# A minibinder against an archaeal TATA-box-binding protein

A phenylalanine in a loop, followed by a proline, was the most distinctive residue of this site, and it occurred twice, alongside strands rich in hydrophobic side chains. The target was the TATA-box-binding protein of Haladaptatus, or possibly one domain of it.

Target sequence: MTAQSASTSTTIENIVASTQIKQELDVKQLGADLEGGIYDHEQFPGVIFRSPTTQATMLLYRSGKIISTGANCIEDVEEGYRILFSHLRTLGIAVTAQPSITIQNLVSSADLRISLDLNALAIGLGIEEIEYEPEQFPGLVYRPDGISIVILVFNNGKLIITGAKTESETQIGVERVKSRLTELGFSDY

Starting binder, 66 residues: GREELYEEFEEFIIEMLSEYGAFKVAYRFIEEDGESKETIRRAKRAIKRVMKEFREEFRRIYKELK

In silico complex, binder last:
Amino acid sequence: MTAQSASTSTTIENIVASTQIKQELDVKQLGADLEGGIYDHEQFPGVIFRSPTTQATMLLYRSGKIISTGANCIEDVEEGYRILFSHLRTLGIAVTAQPSITIQNLVSSADLRISLDLNALAIGLGIEEIEYEPEQFPGLVYRPDGISIVILVFNNGKLIITGAKTESETQIGVERVKSRLTELGFSDY
Amino acid sequence: GREELYEEFEEFIIEMLSEYGAFKVAYRFIEEDGESKETIRRAKRAIKRVMKEFREEFRRIYKELK
């Protein structure tokens, strides 16, 4: 075992989360009453709320489902919900103190710090696991068999890992890429 | 039923937001690496096309919910 085989550092770039409150929402009235809320039923069936302080975007549905996107750490997801719930309570909407927050997707980045010939990599990985059309998009899309992780691979060795619901799953995706690169002779990981 | 359609719509929105997040990072990487103007323009076009496809699918699903 060597220290050089240790995990690659990953950075969370975006978190999609959801929660369910136990109350239906009058989305038309809420769009009118919630400061920062927008409701246009021709465009979207729920209220879009952009707090000026959190940068997160919250999507509120009639069912009481609330989706959060745009935060890049778990603490900011929790803060965004706390702020939104405070506003809802001021409007007389009963929100339980701690609705369960579900992480639906983590988008993360990593840097392998190597240069990659993506054409050669596409051949090595095989057509069943990859999509690579550089005339349309400069990244190689890798979908490792047996997991729900999708990885975008760039020629400068940067990765985008998506489809994970935990940081542990993100690391599994990164290790799959590193293992395949070693197996194919692109590196000695 | 109708409840299943709402769940499918919510799942589609989650997928769309996840992919949009990944593409935003990809765009930042391309710009930061000093790629050619042609590469940047191609990447922008690809991202816009994917987002247009998502919006079209969103509208189709939403019409079924109304």
């Amino acid at each position: 075992m060597t220290a050089q085989s240790a995990s690659t550092s990953t950075t969370i770039e975006n978190i999609v989360a959801s929660t369910q409150i136990k109350q239906e929402l009058d989305v038309k009235q809420l769009g009118a009453d919630l400061e920062g809320g927008i409701y246009d039923h021709e465009q979207f069936p729920g209220v879009i709320f952009r707090s000026p302080t959190t940068q997160a975007t919250m999507l509120l549905y009639r069912s009481g489902k609330i989706i959060s996107t745009g935060a890049n750490c778990i603490e900011d997801v929790e803060e965004g919900y706390r702020i939104l719930f405070s506003h809802l309570r001021t409007l007389g909407i009963a929100v339980t103190a701690q609705p369960s927050i579900t992480i639906q997707n983590l988008v993360s980045s990593a840097d392998l710090r190597i240069s990659l010939d993506l054409n050669a990599l596409a051949i090595g990985l095989g057509i069943e696991e990859i999509e690579y059309e550089p005339e349309q998009f400069p990244g190689l899309v890798y979908r490792p068999d047996g997991i729900s992780i999708v990885i975008l691979v760039f020629n400068n060795g940067k990765l985008i890992i998506t489809g994970a619901k935990t940081e542990s799953e993100t690391q599994i995706g990164v290790e799959r890429v590193k293992s395949r690169l070693t197996e194919l002779g692109f590196s000695d990981y | 039923g109708r409840e299943e359609l709402y769940e499918e719509f919510e799942e589609f929105i989650i997928e769309m937001l996840s992919e949009y997040g990944a593409f935003k990072v990809a765009y930042r990487f391309i710009e930061e690496d000093g790629e050619s103007k042609e590469t940047i323009r191609r990447a922008k076009r690809a991202i816009k096309r994917v987002m247009k496809e998502f919006r079209e699918e969103f509208r189709r699903i939403y019409k079924e919910l109304k």

All structures and binding effects described here were computed, not measured. Every swap was made in the binder, and each mutant was built from and compared with the reference, the best design up to that point. The first reference, the starting binder, could not be placed reliably on the target.

## Glutamate in place of Tyr6, alanine in place of Gly21, leucine in place of Ala22

With these swaps in the first helix, predicted binding improved greatly. Glu6 formed a salt bridge with target Arg62, Ala21 rested on target Asn14, and Leu22 lay against target Leu152, Ile160 and Thr162. Leucine plausibly suited that largely hydrophobic strand surface, although the credit could not be divided. This mutant became the reference.

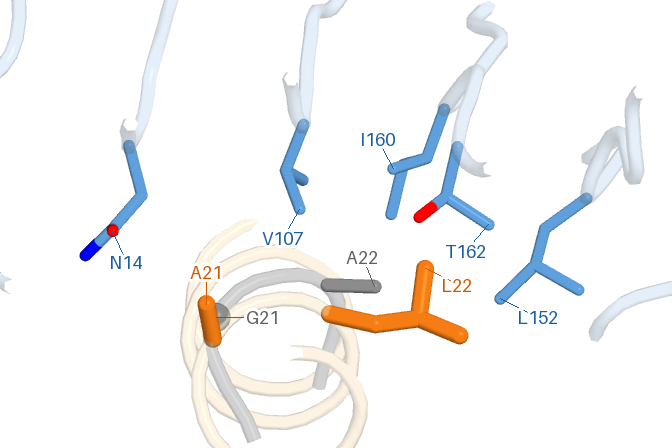
Leucine in place of Ala22 and alanine in place of Gly21 near target Asn14, Leu152, Ile160 and Thr162, with old side chains gray, new ones orange and target residues blue. These views use one predicted model apiece and draw its polar contacts as dashes; a bond that most other predictions lack is treated as absent in the text.

## Arginine in place of Glu10, asparagine in place of Asp33

Computationally, this mutant bound less favorably than the reference. In the first helix, Arg10 kept glutamate's contacts with target Tyr61 and Lys65 but lost its hydrogen bond to Ser63. A positive charge beside that lysine may also have cost something. Asn33 added a hydrogen bond to target Asn155, while binder Arg42 lost its salt bridge with target Glu135.

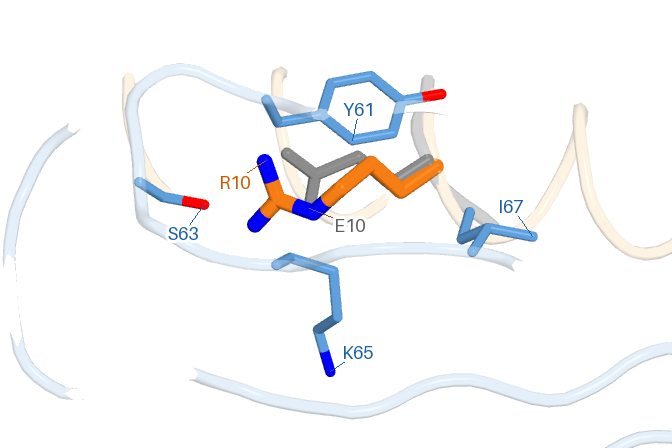
Arginine in place of Glu10, with target Tyr61, Ser63 and Lys65.

## Glycine in place of Ala21, arginine in place of Thr39, leucine in place of Tyr62

Following these swaps, the binder was predicted to bind much more weakly. Gly21 only grazed target Asn14. In the second helix, Arg39 gave up threonine's contact with target Pro138, and Leu62 still met target Phe44 and Pro45 but lost tyrosine's hydrogen bonds to His41.

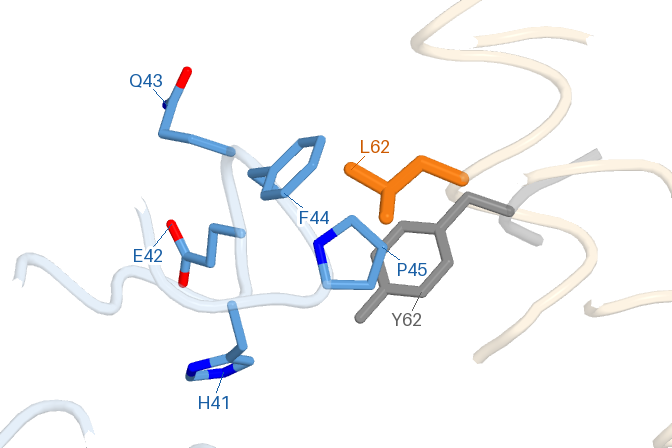
Leucine in place of Tyr62, with target His41, Phe44 and Pro45.

## Arginine in place of Ala43, tryptophan in place of Tyr62

These swaps left the modelled hold on the target looser. Trp62 kept the hydrogen bond to the target's His41 backbone but lost the one to its side chain. Arg43 touched target Pro138 where alanine had touched Phe137, and binder Ile30 also left that ring, perhaps because arginine was too bulky there.

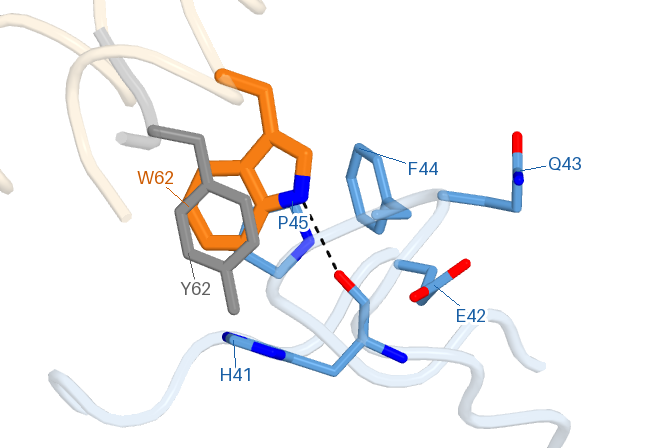
Tryptophan in place of Tyr62, with target His41, Gln43 and Phe44.

## Threonine in place of Asp33, histidine in place of Tyr62

Once these swaps were introduced, the predicted interaction strengthened greatly. Asp33 had hydrogen-bonded to target Asn156, whereas Thr33 lay against target Phe154 and bonded through its backbone to Asn155. His62 kept the bond to the target's His41 backbone and touched Glu42 through Pro45. A compact polar ring may have suited this loop, and threonine's methyl group the phenylalanine. Both swaps entered the reference.

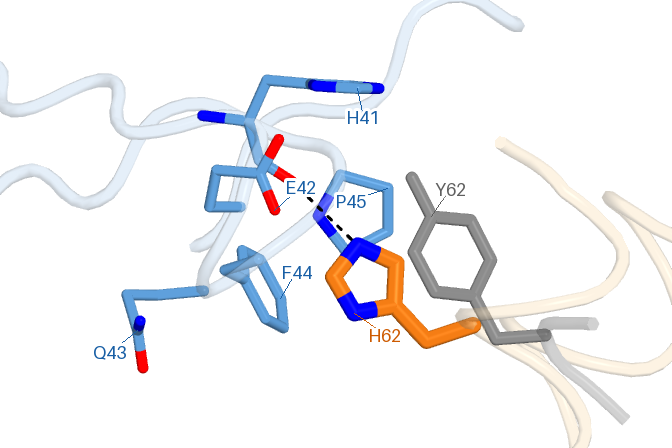
Histidine in place of Tyr62, with target His41 through Pro45.

## Valine in place of Glu10, alanine in place of Lys66

With this pair, predicted binding suffered badly. Val10 gained contact with target Ile67 but could not hydrogen-bond to Ser63. Ala66, at the binder's tip, gave up lysine's salt bridge with target Glu42, and binder Glu6 lost its bridge to target Arg62.

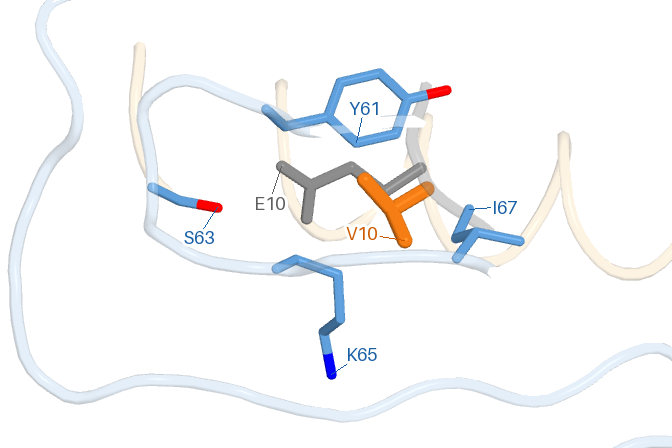
Valine in place of Glu10, with target Tyr61, Ser63 and Ile67.

## Valine in place of Ile13, histidine in place of Phe29, leucine in place of Phe58

In the computation, this mutant bound far less favorably than the reference. Val13 still touched target Ile67. Phe29 had covered target Ser109, Phe154, Lys158 and Ile160, but histidine reached only Phe154 and Lys158. In the second helix, Leu58 lost phenylalanine's contact with target Phe44. Both sites probably preferred a large nonpolar ring.

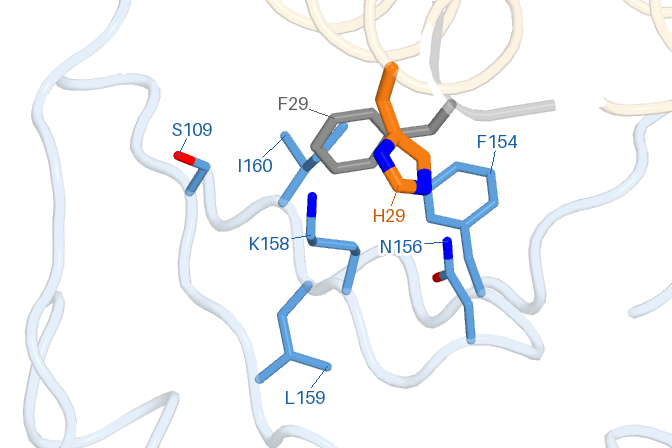
Histidine in place of Phe29, with target Ser109, Phe154, Lys158 and Ile160.

## Histidine in place of Thr33, tyrosine in place of His62

After these swaps, predicted binding was much weaker. His33 traded threonine's contact with target Phe154 for Asn156 and Lys158. Tyr62 kept the bond to the target's His41 backbone but left Glu42 and Gln43. The result was consistent with smaller side chains fitting these positions better.

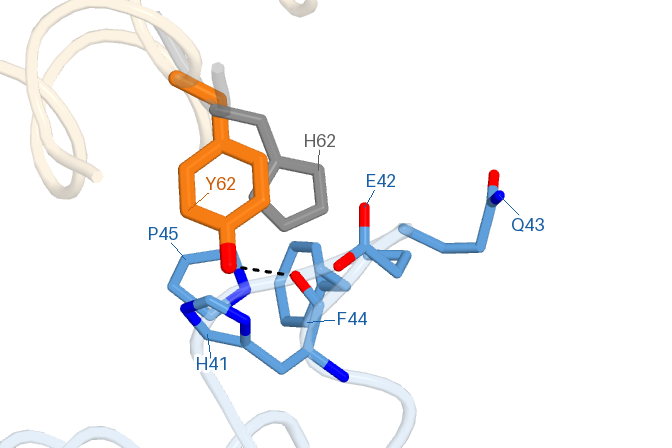
Tyrosine in place of His62, with target His41 through Pro45.

## Valine in place of Glu10, alanine in place of Thr33

This pair left the computed hold much looser. Val10 again lacked the bond to target Ser63, though binder Glu6 now bonded to that serine. Ala33 lost target Phe154 and Asn155 and only brushed Asn156, suggesting that position 33 could also be too small.

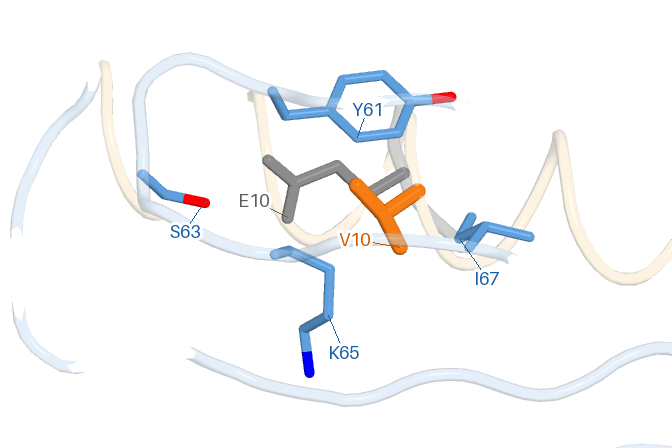
Valine in place of Glu10, with target Ser63, Lys65 and Ile67.

## Tyrosine in place of Glu35, lysine in place of His62

With these swaps in, the modelled interaction weakened sharply. In the loop between the helices, Tyr35 made fuller contact with target Pro138 and Asn155 than glutamate had. Lys62 bonded to the backbone of target Glu42 and Gln43 but left His41 and Phe44. Losing a ring against Phe44 may have outweighed the gains.

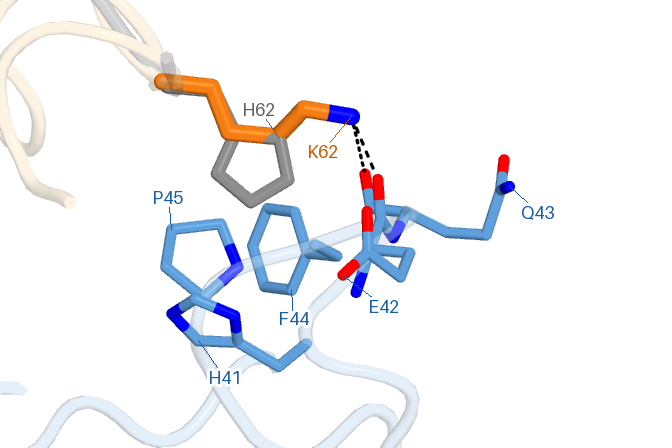
Lysine in place of His62, with target Glu42, Gln43 and Phe44.

## Glutamine in place of Glu10, lysine in place of Ile30

Predicted binding suffered greatly, and the mutant had no reliable placement. Ile30 had sat against target Phe137, Pro138 and Phe154, a nonpolar cluster likely to disfavor lysine's charge. Gln10 removed a negative charge near target Lys65, so either swap could have contributed.

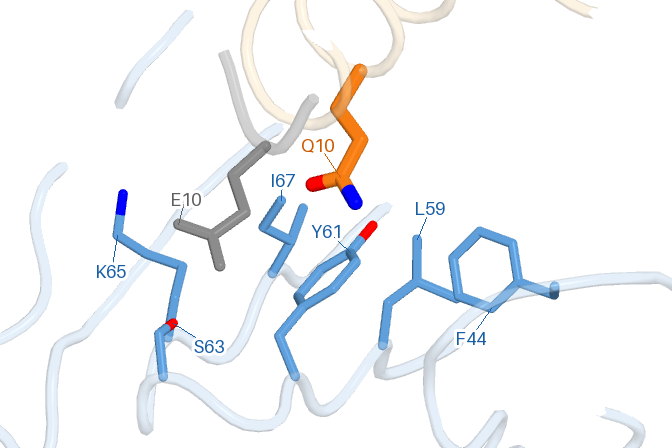
Glutamine in place of Glu10, laid onto the earlier design's pose, with target Tyr61, Ser63 and Lys65.

## Proline in place of Phe9, aspartate in place of Glu10, methionine in place of Leu65

Computationally, this mutant compared very unfavorably with the reference, and its position shifted. Pro9 kept target Tyr61 but lost Phe44 and Pro45, and proline may have distorted the helix. The shorter Asp10 made no lasting contact, nor did Met65, where leucine had touched target Pro45.

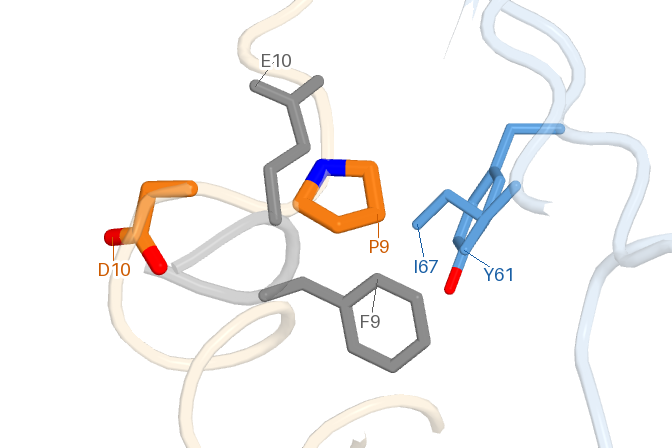
Proline in place of Phe9 and aspartate in place of Glu10, with the old binder laid onto the new pose, beside target Tyr61 and Ile67.

## Isoleucine in place of Glu6, alanine in place of Leu22, lysine in place of Glu32

Following these swaps, the binder was expected to bind far more weakly. Ile6 lost the salt bridge with target Arg62, and Lys32 the one with target Lys158. Ala22 touched target Val107 and Thr162 but no longer reached Leu152 or Ile160. Charge pairing and hydrophobic contact thus declined together.

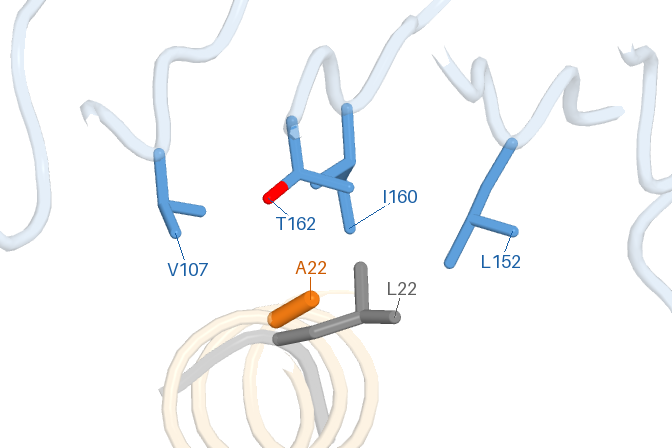
Alanine in place of Leu22, with target Val107, Leu152, Ile160 and Thr162.

## Methionine in place of Ile13, asparagine in place of Arg42

These swaps left the predicted hold tighter. Met13 reached target Phe44 where isoleucine had touched Ile67, and its long, flexible side chain plausibly suited the ring. Asn42, in the second helix, lost arginine's hydrogen bond to the target's Glu135 backbone, so the contacts explained the gain only partly. This mutant became the reference.

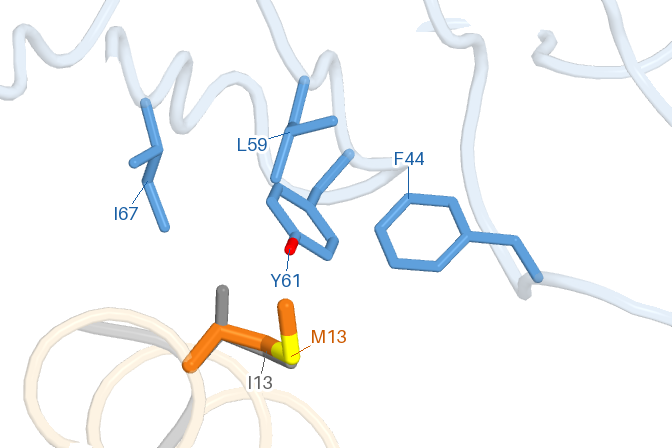
Methionine in place of Ile13, with target Phe44 and Ile67.

## Tyrosine in place of Phe9, isoleucine in place of Glu10

With this pair, computed binding suffered heavily. Tyr9 kept phenylalanine's contacts with target Phe44, Pro45 and Tyr61. Ile10 added target Ile67 but lost the bond to Ser63, and binder Glu6 lost its bridge to target Arg62. Extra hydrophobic contact apparently did not compensate.

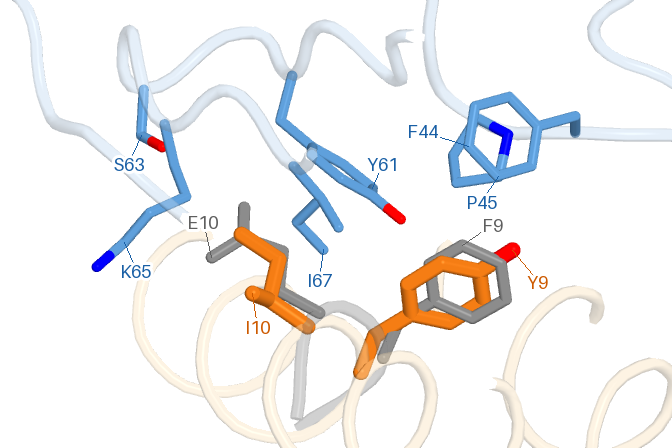
Isoleucine in place of Glu10 and tyrosine in place of Phe9, with target Phe44, Tyr61, Ser63 and Ile67.

## Phenylalanine in place of Glu10, tyrosine in place of Ile30

In the model, this mutant bound far less favorably than the reference. Phe10 left target Tyr61 and Ser63 and lay against Ser18, Lys65 and Ile67. Tyr30 kept isoleucine's partners, but binder Ala43 and Ile47 lost target Phe137, possibly crowded out by the new ring.

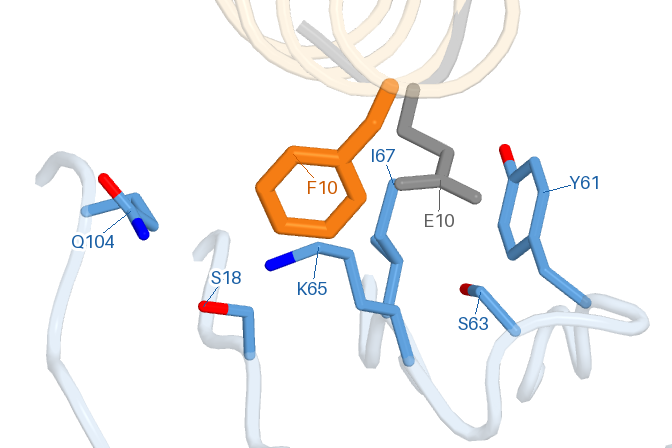
Phenylalanine in place of Glu10, with target Ser18, Lys65 and Ile67.

## The overall best design

The mutant that introduced Met13 and Asn42 was the best overall, and it also carried Glu6, Ala21, Leu22, Thr33 and His62. It was confidently placed and predicted to bind far better than the starting binder.

Final sequence: GREELEEEFEEFMIEMLSEYALFKVAYRFIEETGESKETIRNAKRAIKRVMKEFREEFRRIHKELK

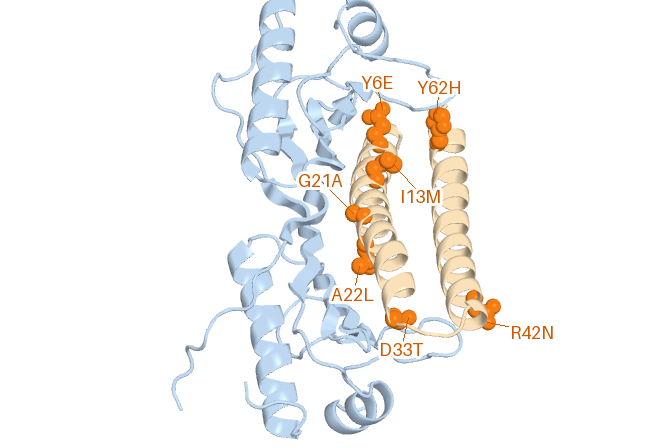
The whole final complex, with the target pale blue, the binder pale orange and side chains that differ from the start as orange spheres.

## What the target wanted

No swap was tested alone, so these preferences were inferences. The predictions favored nonpolar side chains at binder positions 9, 13 and 58 around target Phe44, with a compact, hydrogen-bonding histidine at 62. They favored Leu22 and Phe29 over the target's strands, with a small alanine at 21, and Ile30, Thr33 and Ala43 against target Phe137 and Phe154.

Among charged residues, they favored binder Glu6, Glu32 and Lys66 opposite target Arg62, Lys158 and Glu42. Binder Glu10, bonded to target Ser63, was the most consistent preference, since every mutant that replaced it was predicted to bind worse. The predictions argued against trading these polar contacts for hydrophobic ones, shrinking Leu22 or the phenylalanines, putting proline in the first helix, and placing charge or extra bulk beside target Phe137.